# An antibody against ChaB, one replacement at a time

The target, putative cation transport regulator ChaB: MPYKDNASLPDAVQHVLPEHAQAIYREAFNHAWEEYKHASDRRGDQGREETAHKVAWSAVKQTYKKGDDDKWHPK

The starting antibody Fv: VH: EVKLQQSGAELARPGTSVKLSCKASGYTFTSYSMQWIKQRPGQGLEWIGAVNPRSGDTRFSQKFKGKATLTADKSSSTAYMQLSSLSSEDSAVYFCARGPSAYSEYFLRGFDYWGQGTSVTVSA VL: DIVMTQSQKFMSTSIGDRVSITCKASQNVGLLLAWYQQKPGQSPKLLIYSATNRFTGVPDRFIGSESGTDFTLTISNMQSEDLADYFCQQSHRLPYAFGAGTKLELK

Computed backbone of the complex, before any changes:
């Protein structure tokens, strides 16, 4: 299910990502959600939502890294 | 062989405090959150809160703020929960459980390994 | 707060039956829904995470499914070792919340 704002993201995501990274996450998630809406477009046994979360984390990791505080910071 | 070993049963008087322990083995202690759950007969399971063992960061159900204090000792791979100002409502079994860290889609995982539980009995 | 409702407190069943346990979230929780099994005197054990994924070592007869805010744990071909309490749990928003549980009993 797409997220319409950062506040609708899961608690675990909001807790560790700063606001800009949350926006990256949300936008990547929503795009992947639409891209993988059909089972034939998904790899293996992963569901639509799991695939979209995986894509969203990959997008965040391009410009952010997890710090020693287990919060995410710009590279 | 992930294992969470909890401390023994506690018998306490009202108004006192107890400190429960949960010793982790078989995995990297700082890579997962530690969750705490209360179970009373007929009341089901209540989430108390969580500690991040790497940073010491904590989160709580509002109901347990001021009641529970969560800490973690990296050198002993042990998480602690202190319950203060004990009353009869605190009589329960308390579980620690390993939870996911948010770094990938693995945050979707549940609480995968649980300790055996610690019984706390508060009586006059 | 999100309330997780398991409307059936007890369910009577027989060995070999197909049993479905339901759980309704008061708000959208996405796939941040888990199922746990608890036997008397034991700690809960994770069965299903992300609404549909079996945890390592969980038999194929345990099937998680979802429709909106309605979640179902189905046990196909119920076995005697499946007699237990079953709890759903959401982790979308704080406080994380468990359903009150459903106890499976032999008829």
């Amino acid at each position: 299910m797409p997220y319409k704002d950062n506040a609708s993201l899961p608690d675990a995501v909001q807790h560790v990502l700063p606001e800009h990274a949350q926006a990256i996450y949300r936008e990547a998630f929503n795009h992947a959600w639409e891209e993988y809406k059909h089972a034939s477009d998904r790899r293996g046994d992963q569901g639509r939502e799991e695939t979209a979360h995986k894509v969203a984390w990959s997008a965040v990791k391009q410009t952010y890294k997890k710090g020693d505080d287990d919060k995410w910071h710009p590279k | 062989e992930v294992k969470l070993q909890q401390s023994g049963a506690e018998l306490a008087r009202p108004g006192t405090s107890v400190k429960l322990s949960c010793k982790a083995s078989g995995y990297t202690f700082t890579s997962y959150s530690m969750q705490w759950i209360k179970q009373r007969p007929g009341q089901g399971l209540e989430w108390i809160g969580a500690v991040n063992p790497r940073s010491g960061d904590t989160r709580f159900s509002q109901k347990f703020k001021g009641k529970a204090t969560l800490t973690a000792d990296k050198s002993s791979s042990t998480a602690y929960m202190q319950l203060s100002s004990l009353s009869s409502e605190d009589s329960a079994v308390y579980f620690c459980a390993r939870g996911p860290s948010a770094y990938s889609e693995y945050f979707l995982r549940g609480f995968d390994y649980w300790g055996q539980g610690t019984s706390v009995t508060v009586s006059a | 707060d999100i309330v997780m409702t398991q409307s059936q407190k007890f369910m009577s069943t027989s060995i070999g039956d197909r049993v479905s346990i339901t759980c309704k979230a008061s708000q959208n929780v996405g796939l941040l829904l888990a199922w746990y099994q608890q036997k008397p005197g034991q700690s809960p054990k994770l069965l299903i995470y992300s609404a549909t994924n079996r945890f390592t070592g969980v038999p194929d007869r345990f099937i998680g499914s979802e429709s909106g805010t309605d979640f179902t744990l189905t046990i196909s071909n119920m076995q005697s070792e499946d007699l237990a309490d079953y709890f759903c749990q959401q982790s979308h928003r704080l406080p994380y919340a468990f359903g009150a549980g459903t106890k499976l009993e032999l008829k």

The site spans helical target residues such as D11, H15, E50, H53 and W57, together with P10 and the D68–D70 stretch. All structures and binding effects here come from computation, not measurement.

Numbering runs sequentially along each chain. Antibody residues are marked heavy-chain or light-chain, and unmarked residues are the target's. Each mutant is built on, and compared with, the best design so far, called the incumbent.

## The acidic contacts D70 and E50

Q: Heavy-chain N52, in CDR-H2, hydrogen-bonds to D70 and rests against it. Is the N52I mutant predicted to bind worse than the incumbent?

A: Yes, far worse. No reliable bound structure emerges. Isoleucine cannot donate a side-chain hydrogen bond, so it probably leaves the D70 carboxylate facing a greasy surface.

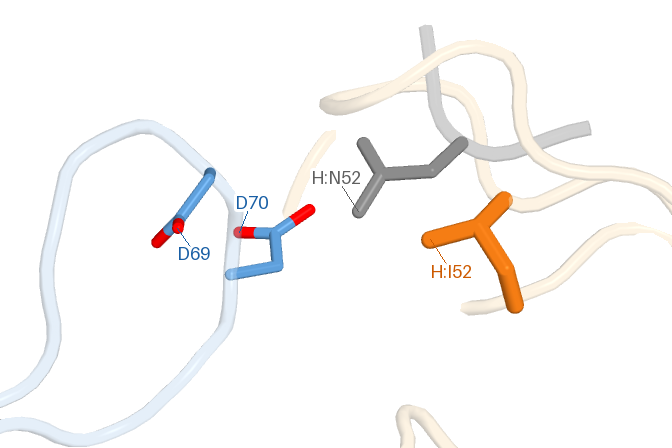
Heavy-chain N52I near D69 and D70, with the old side chain gray, the new one orange and target residues blue. The close-ups each come from a single predicted structure, whose polar contacts are dashed; the text goes by what most predictions agree on, which may be fewer bonds.

Q: Light-chain N53, in CDR-L2, hydrogen-bonds to E50. What is the predicted consequence of N53K for target engagement?

A: Probably stronger engagement, and this mutant becomes the incumbent. Lysine forms a salt bridge with E50, likely adding charge attraction to what was a neutral hydrogen bond.

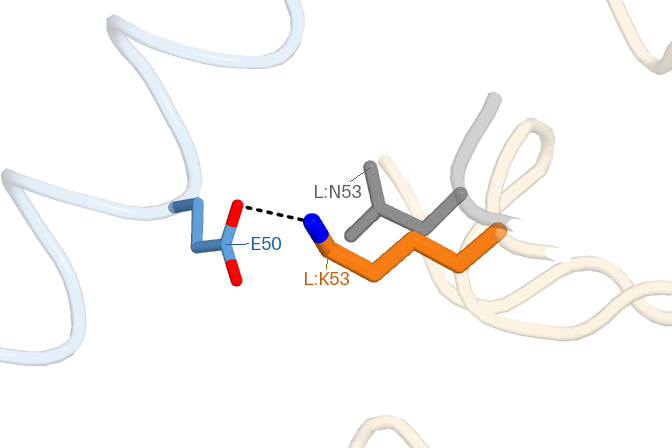
Light-chain N53K beside E50.

## Around D11 and H15

Q: Light-chain Y96, in CDR-L3, touches D11 and hydrogen-bonds to it. What is Y96H expected to do to binding?

A: It leaves predicted binding about the same, so tyrosine stays. Histidine keeps the hydrogen bond with less packing, while light-chain R93 gains contacts with S8 and the L9 backbone. Either ring seems an adequate donor for D11.

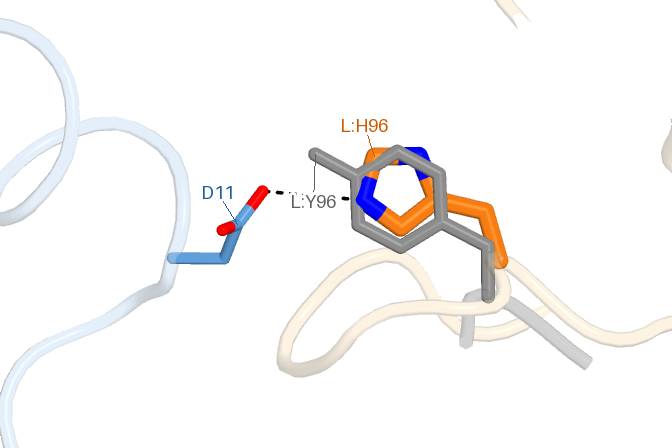
Light-chain Y96H beside D11.

Q: Heavy-chain R59, in CDR-H2, forms a salt bridge with D11 and lies against H15. If the binder carried R59N, would its predicted binding get stronger?

A: No, it would weaken greatly. The complex can no longer be modelled with confidence. Asparagine may be too short to cover H15.

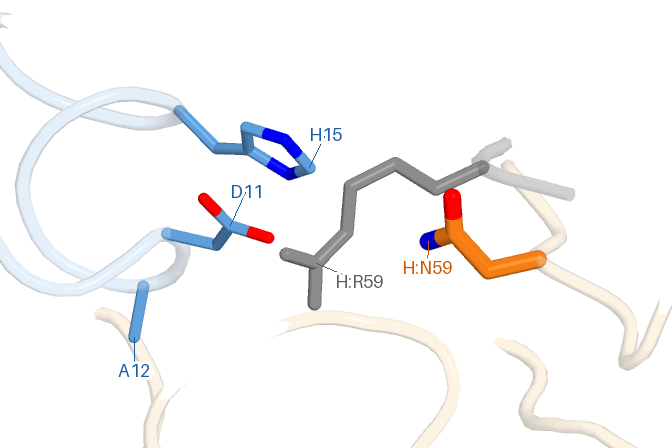
Heavy-chain R59N with D11, A12 and H15.

Q: Heavy-chain R59K puts another positive residue in place of the arginine touching D11 and H15. Is this mutant predicted to bind worse than the incumbent?

A: Yes, much worse, and its placement on the target is uncertain. Charge alone appears insufficient. Lysine lacks arginine's broad, flat end, which may matter against the H15 ring.

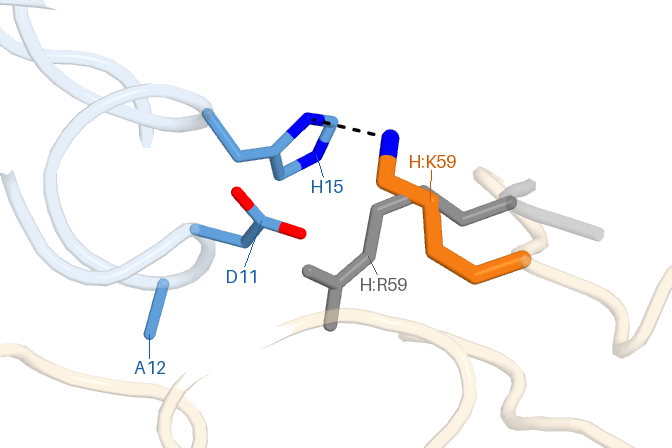
Heavy-chain R59K with D11, A12 and H15.

## CDR-H3, CDR-L1 and the neighbouring helices

Q: Heavy-chain A102, in CDR-H3, nestles against A12 and V16. How is A102I predicted to affect engagement?

A: Probably weaker engagement, so alanine stays. Isoleucine loses those contacts and only brushes K66 and D70. The space seemingly fits a methyl group but not a larger, branched side chain.

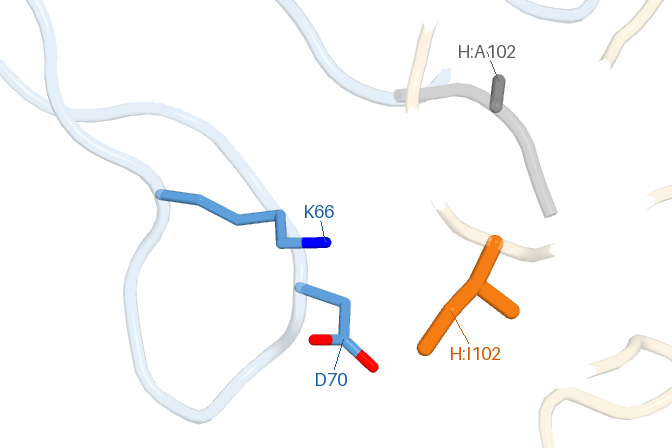
Heavy-chain A102I with K66 and D70, the old binder superimposed on the new pose.

Q: Light-chain L32, in CDR-L1, sits against P10. What does L32R do to modelled binding?

A: It impairs it severely, leaving no dependable bound arrangement. Leucine suits proline's nonpolar ring, whereas arginine probably brings too much length and a charge that is costly to bury.

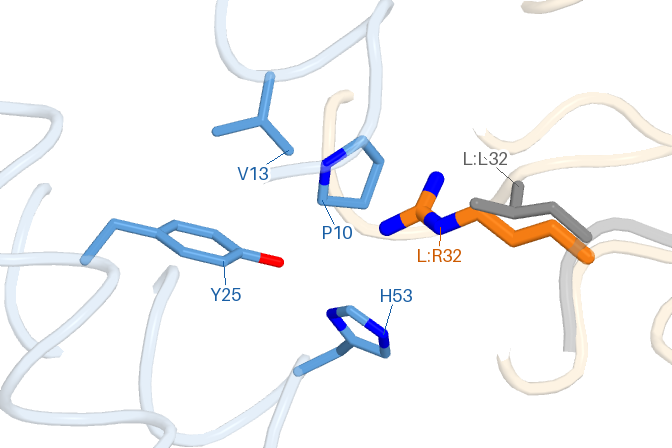
Light-chain L32R with P10, V13, Y25 and H53, the mutant superimposed on the earlier design's pose.

Q: With heavy-chain R59S replacing the arginine that contacts D11 and H15, would predicted binding strengthen?

A: No, it would fall sharply, with no convincing model of the complex. Serine is probably too small to reach either partner.

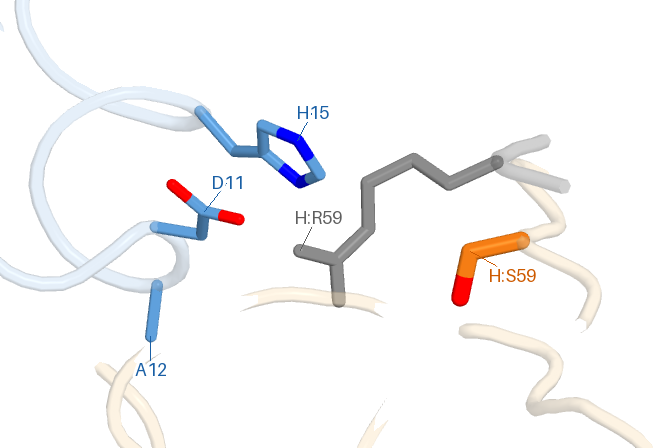
Heavy-chain R59S with D11, A12 and H15.

Q: Light-chain G30, in CDR-L1, only grazes E49. Is G30A expected to bind worse than the incumbent?

A: Yes, far worse, and no trustworthy pose is found. So faint a contact does not explain this. The loop may need a backbone shape that favors glycine, or lack room for a methyl group.

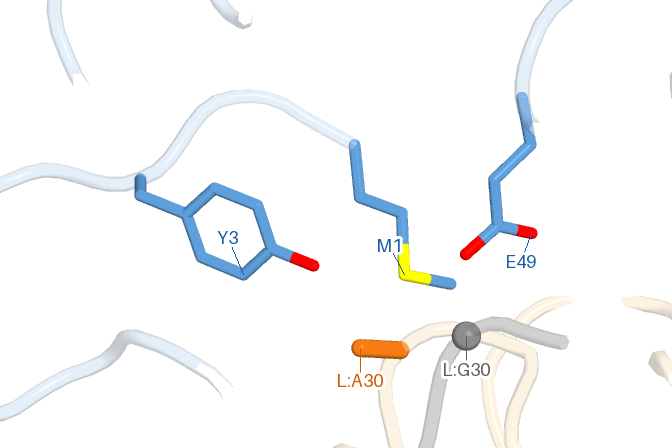
Light-chain G30A with M1, Y3 and E49.

Q: Heavy-chain S101, in CDR-H3, lightly touches D70. What consequence is predicted for S101L?

A: Probably much stronger engagement, making this mutant the incumbent. Leucine also just skims D70, so the contacts do not account for the gain. It might help hold CDR-H3 in its bound shape.

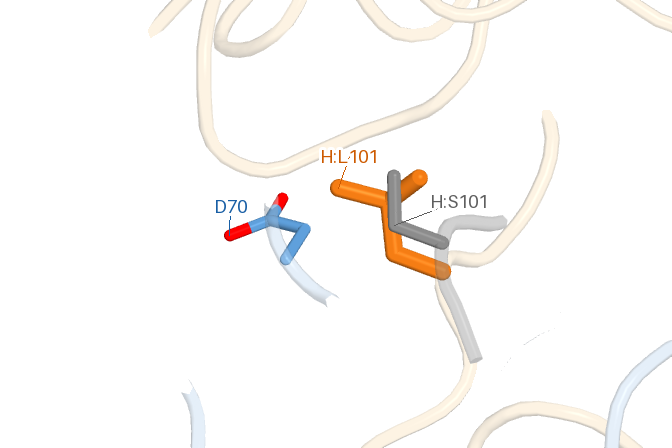
Heavy-chain S101L near D70.

## CDR-H2 between H15 and the D68–D70 stretch

Q: Heavy-chain R59 still pairs with D11 and leans on H15. What is R59Y expected to do to binding?

A: It leaves predicted binding roughly unchanged, and arginine stays. Tyrosine keeps the H15 contact without the salt bridge. Among other shifts, heavy-chain D57 trades its hydrogen bond to H15 for a salt bridge with K71, and light-chain Y96 loses its bond to D11.

Compared with asparagine, lysine and serine, tyrosine suggests that a large, flat group against H15 matters more than charge. Those mutants lacked heavy-chain S101L, however, so the comparison is imperfect.

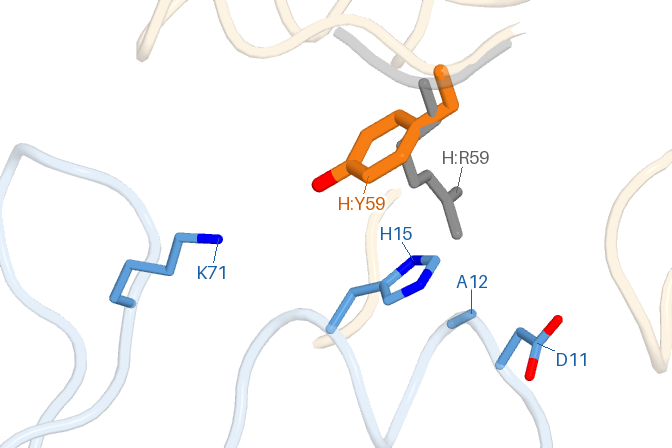
Heavy-chain R59Y with D11, A12, H15 and K71.

Q: Heavy-chain R54, in CDR-H2, forms salt bridges with D68 and D70 and hydrogen-bonds to the G67 backbone, close to the like-charged K66. Would R54H strengthen predicted binding?

A: No, it would stay about the same, so the incumbent stands. Histidine still lies against both aspartates and hydrogen-bonds to D70 and the D68 backbone. These bonds, plus relief from K66 repulsion, may offset the lost salt bridges.

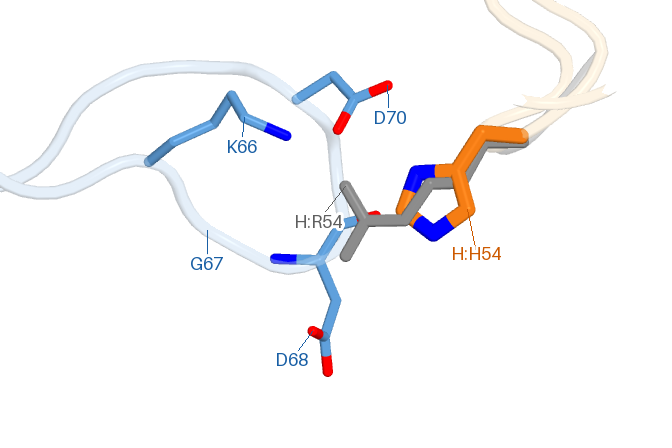
Heavy-chain R54H with K66, G67, D68 and D70.

## The P10–W57 patch and its polar border

Q: Heavy-chain F107, in CDR-H3, fits among P10, V13, H53 and W57. Is F107L predicted to bind worse than the incumbent?

A: Yes, by a wide margin. Leucine makes only glancing contact with V13, Y25 and H53, and heavy-chain A102 loses its hold on V16 and W57. The aromatic ring seems to fill this hollow and steady the loop in a way leucine cannot.

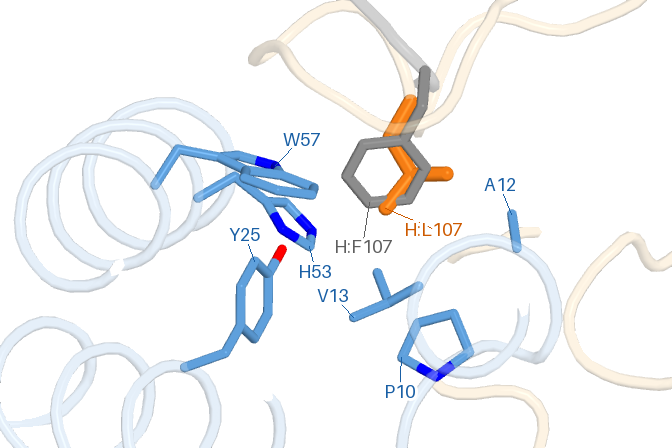
Heavy-chain F107L with P10, A12, V13, Y25, H53 and W57.

Q: Light-chain Y96 donates a hydrogen bond to D11. What does the prediction say about engagement after Y96E?

A: Probably weaker engagement, so the replacement is dropped. Glutamate finds no lasting partner on the target, and D11 shifts its salt bridge from heavy-chain R59 to light-chain R93. Unlike tyrosine or histidine, glutamate offers no donor and likely repels D11.

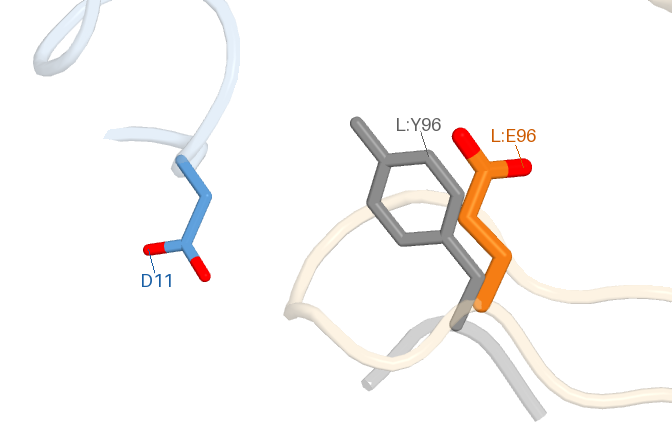
Light-chain Y96E near D11.

Q: Heavy-chain S104, in CDR-H3, hydrogen-bonds to W57 through its backbone. What does S104I do to computed binding?

A: It impairs it greatly. That bond disappears, as do the backbone bond from heavy-chain Y103 to K61 and the contact of heavy-chain A102 with W57. Heavy-chain Y103 now touches W72. The bulky branch probably displaces the loop, showing how a side chain can matter even where the backbone makes the bond.

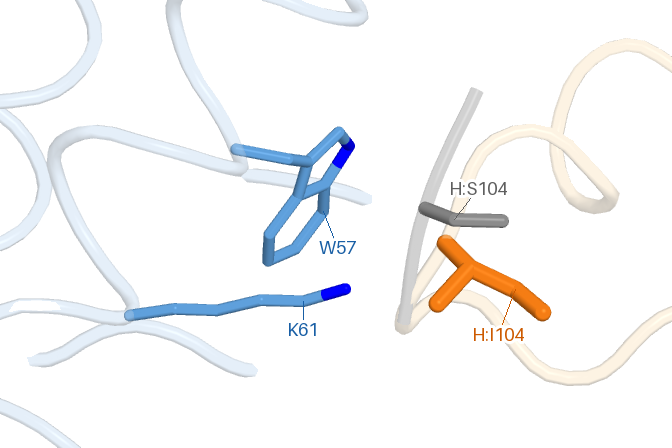
Heavy-chain S104I with W57 and K61.

Q: Heavy-chain D57, in CDR-H2, rests on H15 and hydrogen-bonds to it. If the binder carried D57S, would predicted binding get stronger?

A: No, it would weaken markedly. Serine keeps a hydrogen bond but no longer packs against H15, and light-chain L31 loses contact with E50. These changes seem small for such a drop. Aspartate's charge may also help near H15 and K71.

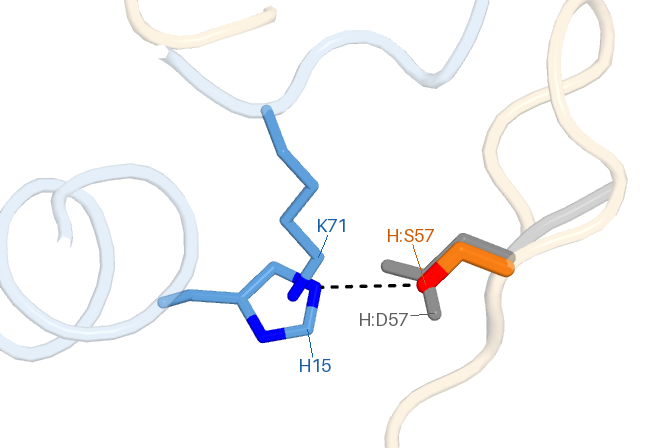
Heavy-chain D57S with H15 and K71.

## What ChaB asks of a binder

The best design carries light-chain N53K and heavy-chain S101L. It is predicted to bind far better than the starting antibody, with a confidently modelled interface.

Its sequence: VH: EVKLQQSGAELARPGTSVKLSCKASGYTFTSYSMQWIKQRPGQGLEWIGAVNPRSGDTRFSQKFKGKATLTADKSSSTAYMQLSSLSSEDSAVYFCARGPLAYSEYFLRGFDYWGQGTSVTVSA VL: DIVMTQSQKFMSTSIGDRVSITCKASQNVGLLLAWYQQKPGQSPKLLIYSATKRFTGVPDRFIGSESGTDFTLTISNMQSEDLADYFCQQSHRLPYAFGAGTKLELK

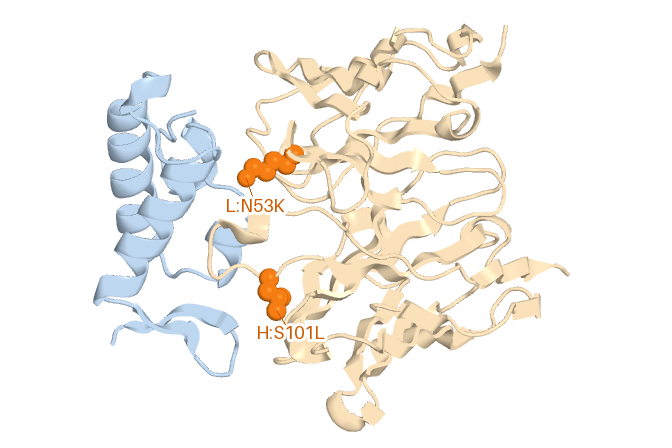
The final complex, with the target pale blue, the binder pale orange and the side chains that differ from the start as orange spheres.

At the nonpolar centre, the predictions favor a close fit: an aromatic ring at heavy-chain 107, leucine at light-chain 32 against P10, and small residues at heavy-chain 102 and 104. They also favor glycine at light-chain 30 and leucine at heavy-chain 101, for reasons the contacts leave open.

Around that centre, they favor partners for the target's acids: lysine at light-chain 53 for E50, asparagine at heavy-chain 52 for D70, arginine or histidine at heavy-chain 54 for D68 and D70, and tyrosine or histidine at light-chain 96 for D11. H15 appears best served by aspartate at heavy-chain 57 and a large, flat side chain, arginine or tyrosine, at heavy-chain 59.

The predictions argue against bulk in the tight spots, a charge against P10, an acid facing D11, and a nonpolar residue in place of the heavy-chain 52 donor. They also warn against trusting chemical resemblance, since neither lysine for heavy-chain R59 nor leucine for heavy-chain F107 preserves modelled binding.